Mutating a minibinder against a DinB family protein

The target was a DinB family protein from Bacteroidota.

Target sequence: MDNSHQQLLRNGATLLQDIHDLLTQLSDTSYAKPIPSLSMASLGEHVRHSLGFYECLLEVADGQVVDYDARKRDPLVETQVSQALTCTGNIQDQWHRLNVNKVVYLKHAHGLESTLSRELLNVSEHTLHHMALMSVALIELGLNHVVNDNFGIAPSTLANRQAIQKN

Starting minibinder: APALIVGGAPDDDVLRLFERMIADGRAVPLSESEVPNFDGYDALADDPAFDDPDAVILVFIGDDGRPFPFRIRLDRS

The predicted pose of the binder on its target:
């Protein structure tokens, strides 16, 4: 039980590090560019959405309510790589301090009871969906070489692929 | 060369973006008949039927293992 909940923390940290590593390879121009295949959404918009979900979990340390709809739009995080890196680093500094057993309540779901560990899974899945769309953007920009083949792929999916390939 | 990118199961935010992408003609949902032998992410990347450099196949895998494939049209101009 405790090991699986700590694994959810590590999975979330891994995805956040993957985003950090991508950000170090981008210019502000490529980061903020509207992407036609994504109906003019940018890499920066997807990063901001993902970081916003992470931030909602960090705010629970002061209370018990998770409100994913209350995410603030910060145009600097969306358009400037340095601001996105600062935001990512601030989340990374706090991430492993989360109490995975804490009971929380979901405002967007009429106060539904949950746990922080369940919401860690939700944040990771949300982030993976954005990373998959970011991979499309990177291909369209001709920048897909800046990430490895595992970018945007769930750790459980990668483990299953390795088991299949060994057979 | 088209690349296959596999994400997790789609959520409401992703579905809303895909609604806009479908309306703009950028994404086309695929049926199982269009991807009959899907065994995984890498198999679609090597399939000659999907050898289109101006497209990407994006597959979300649901909790029951059910694929939700989409063809995404790239704009490389």
């Amino acid at each position: 039980m405790d090991n699986s909940h700590q694994q959810l923390l590590r999975n979330g940290a891994t995805l956040l590090q993957d985003i950090h590593d991508l950000l170090t390879q981008l210019s502000d121009t490529s980061y903020a560019k509207p992407i036609p295949s994504l109906s003019m959404a940018s890499l920066g918009e997807h990063v901001r959405h993902s970081l916003g979900f992470y931030e909602c979990l960090l705010e629970v340390a002061d209370g018990q309510v998770v409100d994913y709809d209350a995410r603030k739009r910060d145009p600097l995080v969306e358009t400037q790589v340095s601001q996105a890196l600062t935001c990512t680093g601030n989340i990374q500094d706090q991430w492993h301090r989360l109490n995975v057993n804490k009971v929380v309540y979901l405002k967007h779901a009429h106060g539904l009871e949950s746990t922080l560990s369940r919401e860690l899974l939700n944040v990771s899945e949300h982030t993976l969906h954005h990373m998959a769309l970011m991979s499309v953007a990177l291909i369209e920009l001709g920048l897909n070489h800046v990430v490895n083949d595992n970018f945007g792929i769930a750790p459980s999916t990668l483990a299953n692929r390795q088991a299949i390939q060994k057979n | 060369a088209p690349a296959l990118i596999v994400g997790g199961a789609p959520d409401d935010d992703v579905l809303r973006l895909f609604e806009r992408m479908i309306a703009d003609g950028r994404a086309v949902p695929l049926s199982e008949s269009e991807v009959p032998n899907f065994d995984g992410y890498d198999a679609l990347a090597d399939d000659p039927a999907f050898d289109d450099p101006d497209a990407v196949i994006l597959v979300f895998i649901g909790d029951d293992g059910r694929p939700f494939p989409f063809r995404i049209r790239l704009d490389r101009s």

All structures and outcomes here were computed, and none was measured in an experiment.

For I5V+R20Y+R26E, the prediction against the target was strongly unfavorable. The mutant had no reliable placement. In the starting design, binder Arg26 had hydrogen-bonded to the backbone of target Pro36 and rested against Pro36 and Ser37, while Arg20 grazed target Ser39 and Ile5 made no stable contact. Glutamate cannot donate that hydrogen bond, but the three mutations could not be judged separately.

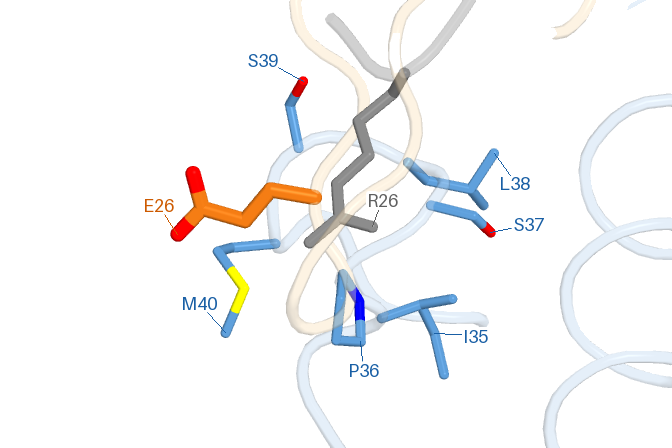
R26E laid onto the starting pose near target Pro36 and Ser37, with the old side chain gray, the new one orange and target residues blue. Here and below, any dashes link polar atoms that lie close in one sampled model; only those that persist from model to model count as bonds in the text.

The predicted effect of L74E on binding was severely detrimental. Binder Leu74, in a loop, had leaned on target Glu140. Glutamate would replace that greasy contact with two neighboring negative charges, which may explain why no convincing complex emerged.

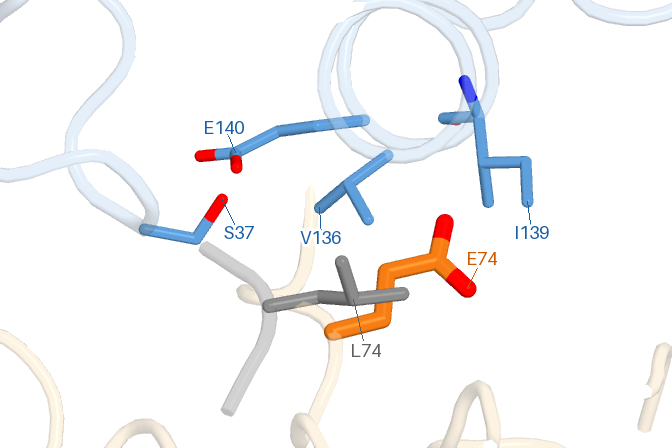
L74E beside target Val136, Ile139 and Glu140.

R20F was predicted to bind far worse than the baseline, again with no dependable pose. Arg20, on the binder's first helix, had only brushed target Ser39, too little to explain so large a loss. Both aromatic replacements had now appeared in poor mutants, suggesting that a rigid ring does not suit this polar spot.

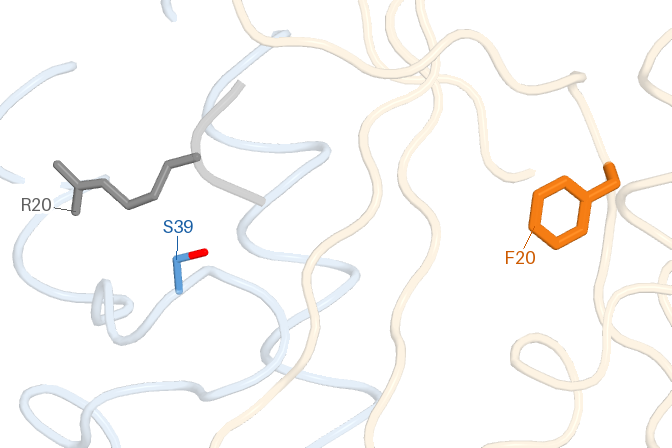
R20F laid onto the starting pose beside target Ser39.

R73P gave a predicted gain in affinity and became the baseline. Arg73, on the binder's third strand, had made glancing contact with target Ser37 and Glu140, whereas Pro73 formed a backbone hydrogen bond to Ser37. Proline restricts the backbone and may have held it in a suitable shape. Elsewhere, binder Asp13 gained a hydrogen bond to target His49, and binder Asp11 and Val56 settled against target His126 and Val136, respectively.

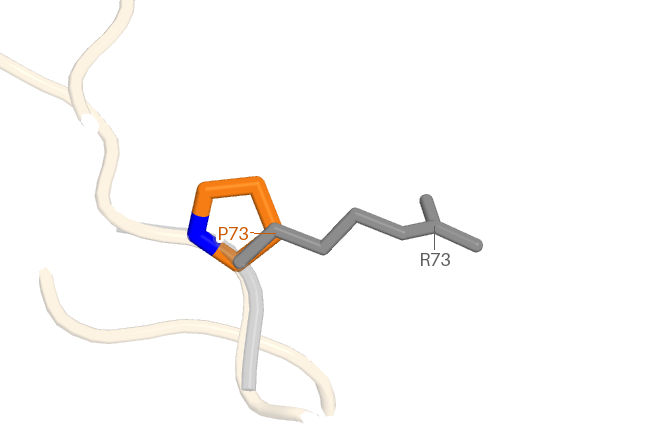
R73P, with no target residue near enough to be drawn.

For G7Q+A49D+L58I, the prediction was favorable, and all three mutations were carried forward. On the binder's first strand, Gln7 kept the glycine's backbone hydrogen bond to target His129 and added contact with target Ala154. Binder Ile58 lightly touched target Val136, as well as the Ala132 and Leu133 that leucine had reached, while binder position 49 stayed out of steady contact. The added packing may have helped, although some contacts were lost, including the new bond to target His49, and no single mutation could be credited.

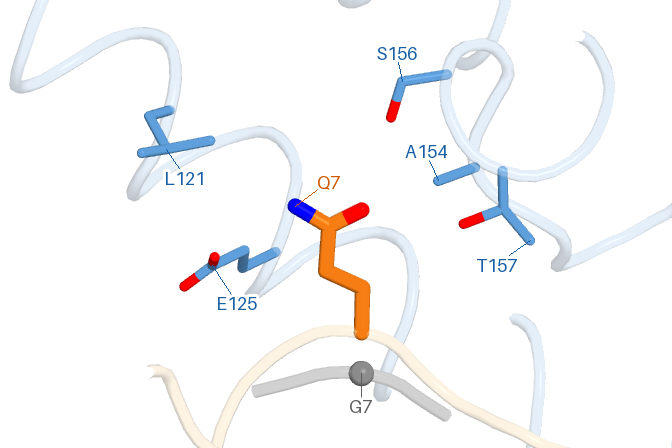
G7Q near target Glu125, Ala154 and Thr157.

The modelled effect of R20Q+M21Q+P73H was very detrimental. In the baseline, binder Arg20 hydrogen-bonded to the backbone of target Ser39; Gln20 only lay against that serine. Binder Gln21 traded methionine's hydrophobic contact with target Leu38 for hydrogen bonds to Pro36 and Ser39, and His73 lost proline's bond to target Ser37. The new polar contacts apparently did not make up for what was removed.

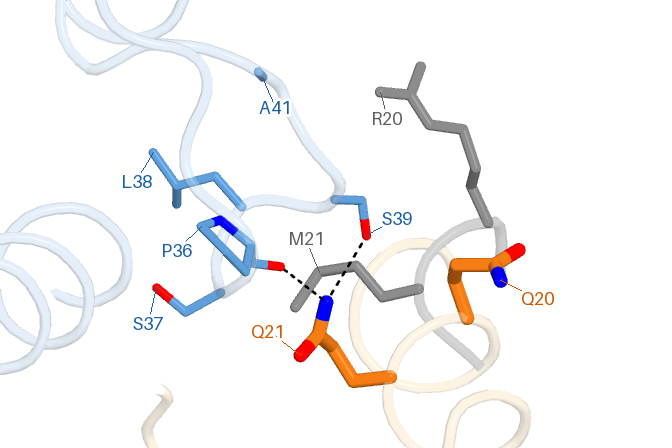
M21Q and R20Q along the target loop from Pro36 to Ala41.

L4V+V6S+M21T was expected to bind much worse than the baseline. Binder Val4 still met target Ala132 and also reached Ser135. Binder Ser6, however, exchanged valine's packing against target Leu128 and His129 for a hydrogen bond to the Leu128 backbone, and Thr21 was barely within reach of target Leu38. All three side chains had shrunk, so reduced hydrophobic burial was a plausible cause.

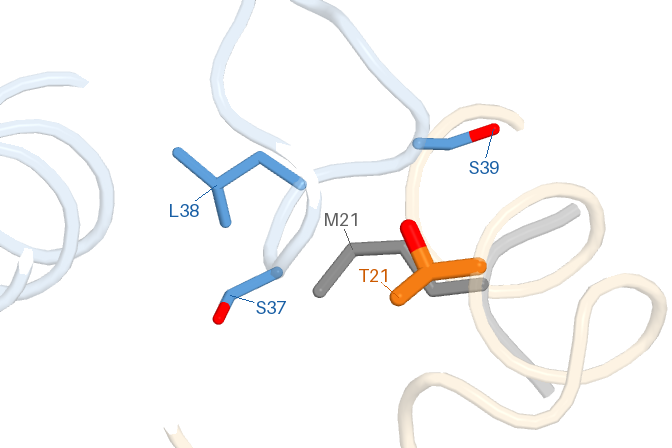
M21T beside target Ser37, Leu38 and Ser39.

P2R brought a large loss in predicted affinity. Pro2, near the binder's amino terminus, had no consistent partner, whereas arginine formed a salt bridge with target Asp149, and binder Gln7 left target Ala154. These contacts did not explain the size of the loss, though a salt bridge at an exposed edge often contributes little because water competes for both charges.

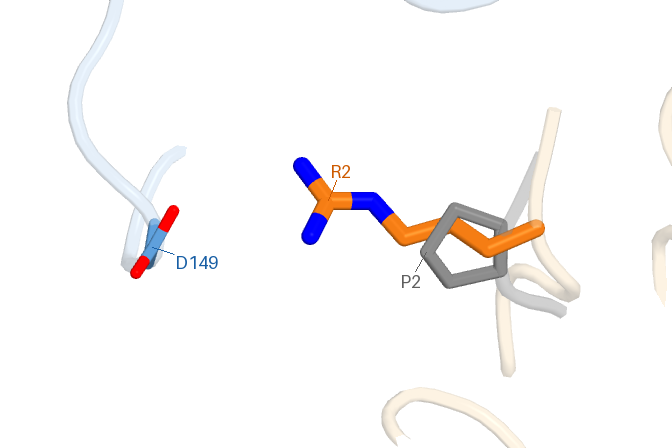
P2R and target Asp149.

For A9F+F18L+L74I, the prediction was favorable, and this mutant became the baseline. Binder Ile74 lay against both target Ile139 and Glu140, where leucine had by then contacted only Ile139. Binder Phe9 skimmed target His129, as alanine had. Leu18 gave up phenylalanine's contact with target Leu133, but binder Met21 now reached that leucine, and binder Val14 gained target His130. Binder Asp63 also ceased to sit near the like-charged target Glu125. Repacking and reduced repulsion may both have contributed, but the mutations were not tested singly.

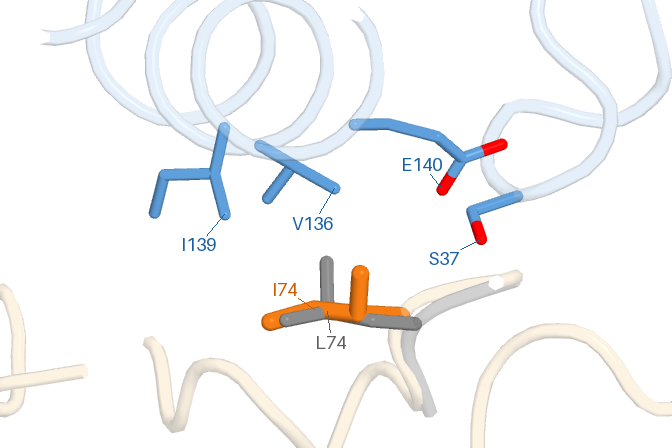
L74I beside target Val136, Ile139 and Glu140.

The predicted effect of V6L on binding was neutral, so valine stayed. Binder Val6 rested on target His129, and leucine extended the contact to Leu128 and Ala132. Other contacts came and went, with binder Asp11 losing its hydrogen bond to target His126 and binder Met21 leaving target Leu133. The gains and losses seemed to cancel.

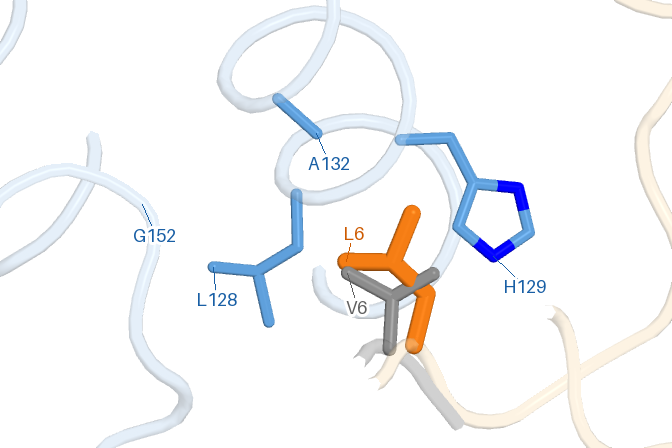
V6L against target Leu128, His129 and Ala132.

G8Y was predicted to bind far more weakly than the baseline. Tyrosine preserved the backbone hydrogen bond from binder Gly8 to target His129 and added packing against target Glu125, and new hydrogen bonds appeared to target Thr157 and Asn160. The contacts therefore gave no explanation. Possibly this binder loop needs a backbone shape that glycine adopts most easily.

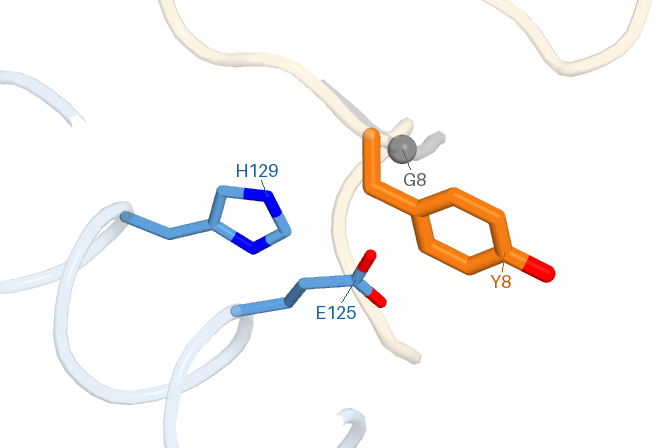
G8Y beside target Glu125 and His129.

Q7F+D11V+D42I produced a steep loss in computed affinity and could not be placed with confidence. Binder Asp11 had hydrogen-bonded to target His126, and Asp42, on the binder's second helix, had formed a salt bridge with target Arg161. Hydrophobic side chains can do neither. Binder Gln7 had bonded to target His129 through its backbone, which phenylalanine could in principle still do, so the aspartates were the likelier, though unproven, source of the loss.

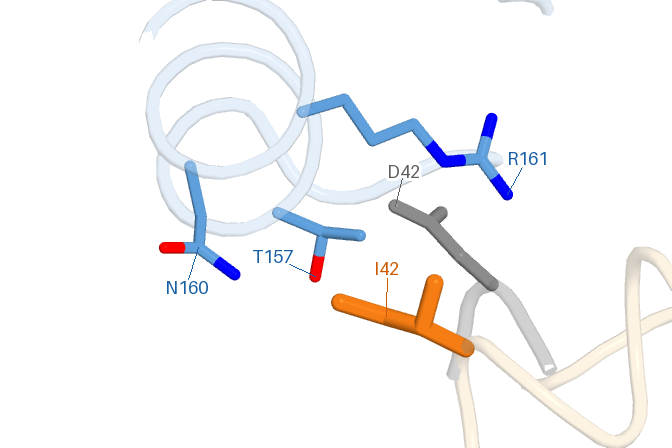
D42I laid onto the baseline pose near target Thr157, Asn160 and Arg161.

For L17W+Y41Q+I72V, the prediction was strongly unfavorable. Binder Leu17 had sat loosely among target Leu38, Ala41, His46 and Leu133. Tryptophan pressed against both leucines and hydrogen-bonded to the backbone of target Ser37, but binder Met21 lost Leu38, perhaps crowded out. Binder Val72 also lost isoleucine's contact with target Val136, and Gln41 lost tyrosine's faint contact with target Thr157 and Arg161. Any of these could have mattered.

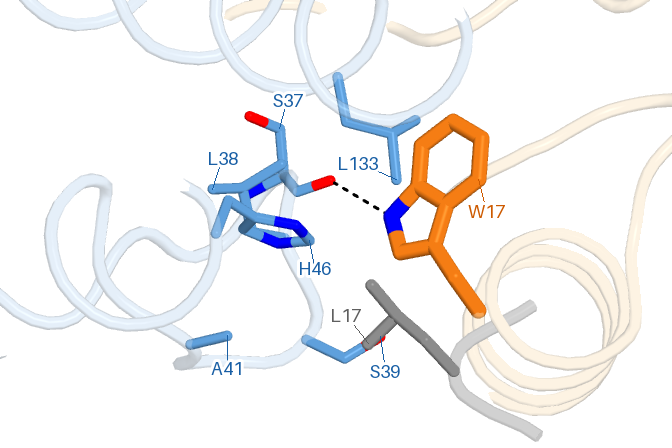
L17W among target Ser37, Leu38, His46 and Leu133.

The modelled effect of R20K was neutral, and arginine was retained. Lysine still lay against target Ser39 but lacked the hydrogen bond to its backbone. That bond thus appeared dispensable. Taken with the poor mutants carrying tyrosine, phenylalanine or glutamine here, this suggested that binder position 20 prefers a long, positively charged side chain.

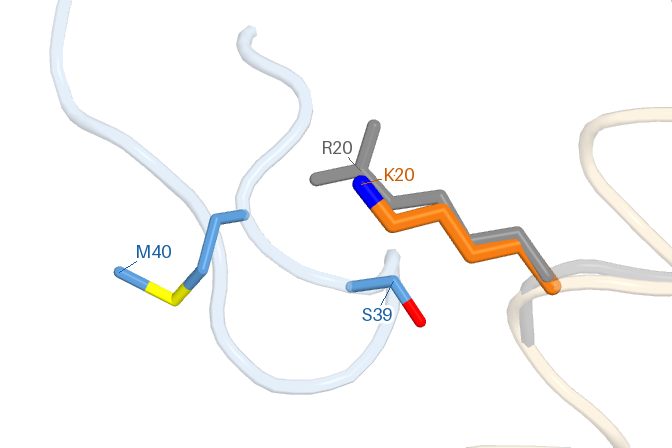
R20K beside target Ser39 and Met40.

V6I+L17E+V56Q was expected to bind worse than the baseline. Binder Ile6 added target Ala132 to its His129 contact. Binder Glu17 firmed up leucine's loose contacts, hydrogen-bonding to target His46 and lying against Leu133, while Gln56 stayed on target Val136 as valine had. Placing polar groups against these hydrophobic residues may have cost more than the hydrogen bond returned, though no mutation was isolated.

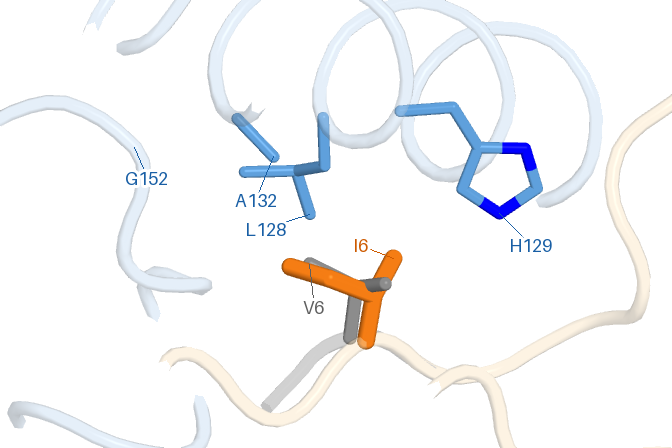
V6I against target Leu128, His129 and Ala132.

The best design combined R73P, G7Q+A49D+L58I and A9F+F18L+L74I. It was predicted to bind far better than the starting design, with a confidently modelled interface.

Final minibinder: APALIVQGFPDDDVLRLLERMIADGRAVPLSESEVPNFDGYDALADDPDFDDPDAVIIVFIGDDGRPFPFRIPIDRS

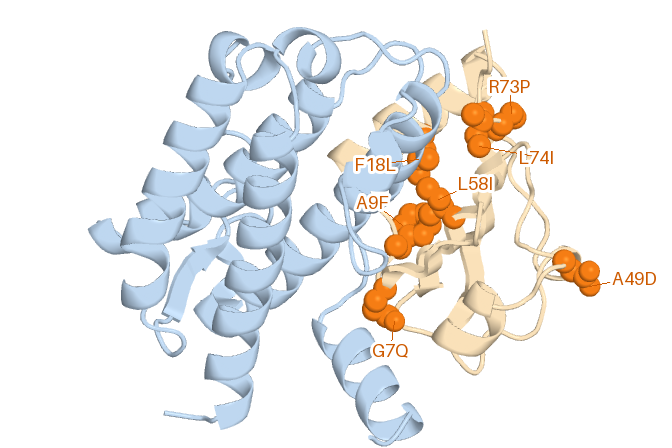
The final complex, with the target pale blue, the binder pale orange and side chains that differ from the start shown as orange spheres.

The predictions favored hydrophobic cover along the target helix running from His129 to Ile139. Binder Val6, Val14 and Phe60 met His129, Leu4 and Ile58 met Ala132, Val56 and Ile72 met Val136, and Ile74 met Ile139, while Met21 bridged target Leu38 and Leu133. Binder Gln7 and Gly8 also held target His129 through backbone hydrogen bonds.

Around this core, the favored design placed aspartates at binder position 11 for target His126, at 13 for His49 and Arg71, and at 42 for Arg161. The target loop from Pro36 to Ser39 was held by binder Arg20, Asp24 and Arg26 and by the backbones of Pro73 and Asp75, with lysine an acceptable substitute at 20.

The clearest things to avoid, each tested alone, were glutamate at binder position 74, phenylalanine at 20, tyrosine at 8 and arginine at 2. Combined mutants argued more tentatively against shrinking the hydrophobic core, making it polar or removing the aspartates at 11 and 42. Extra contacts did not by themselves ensure better predicted binding.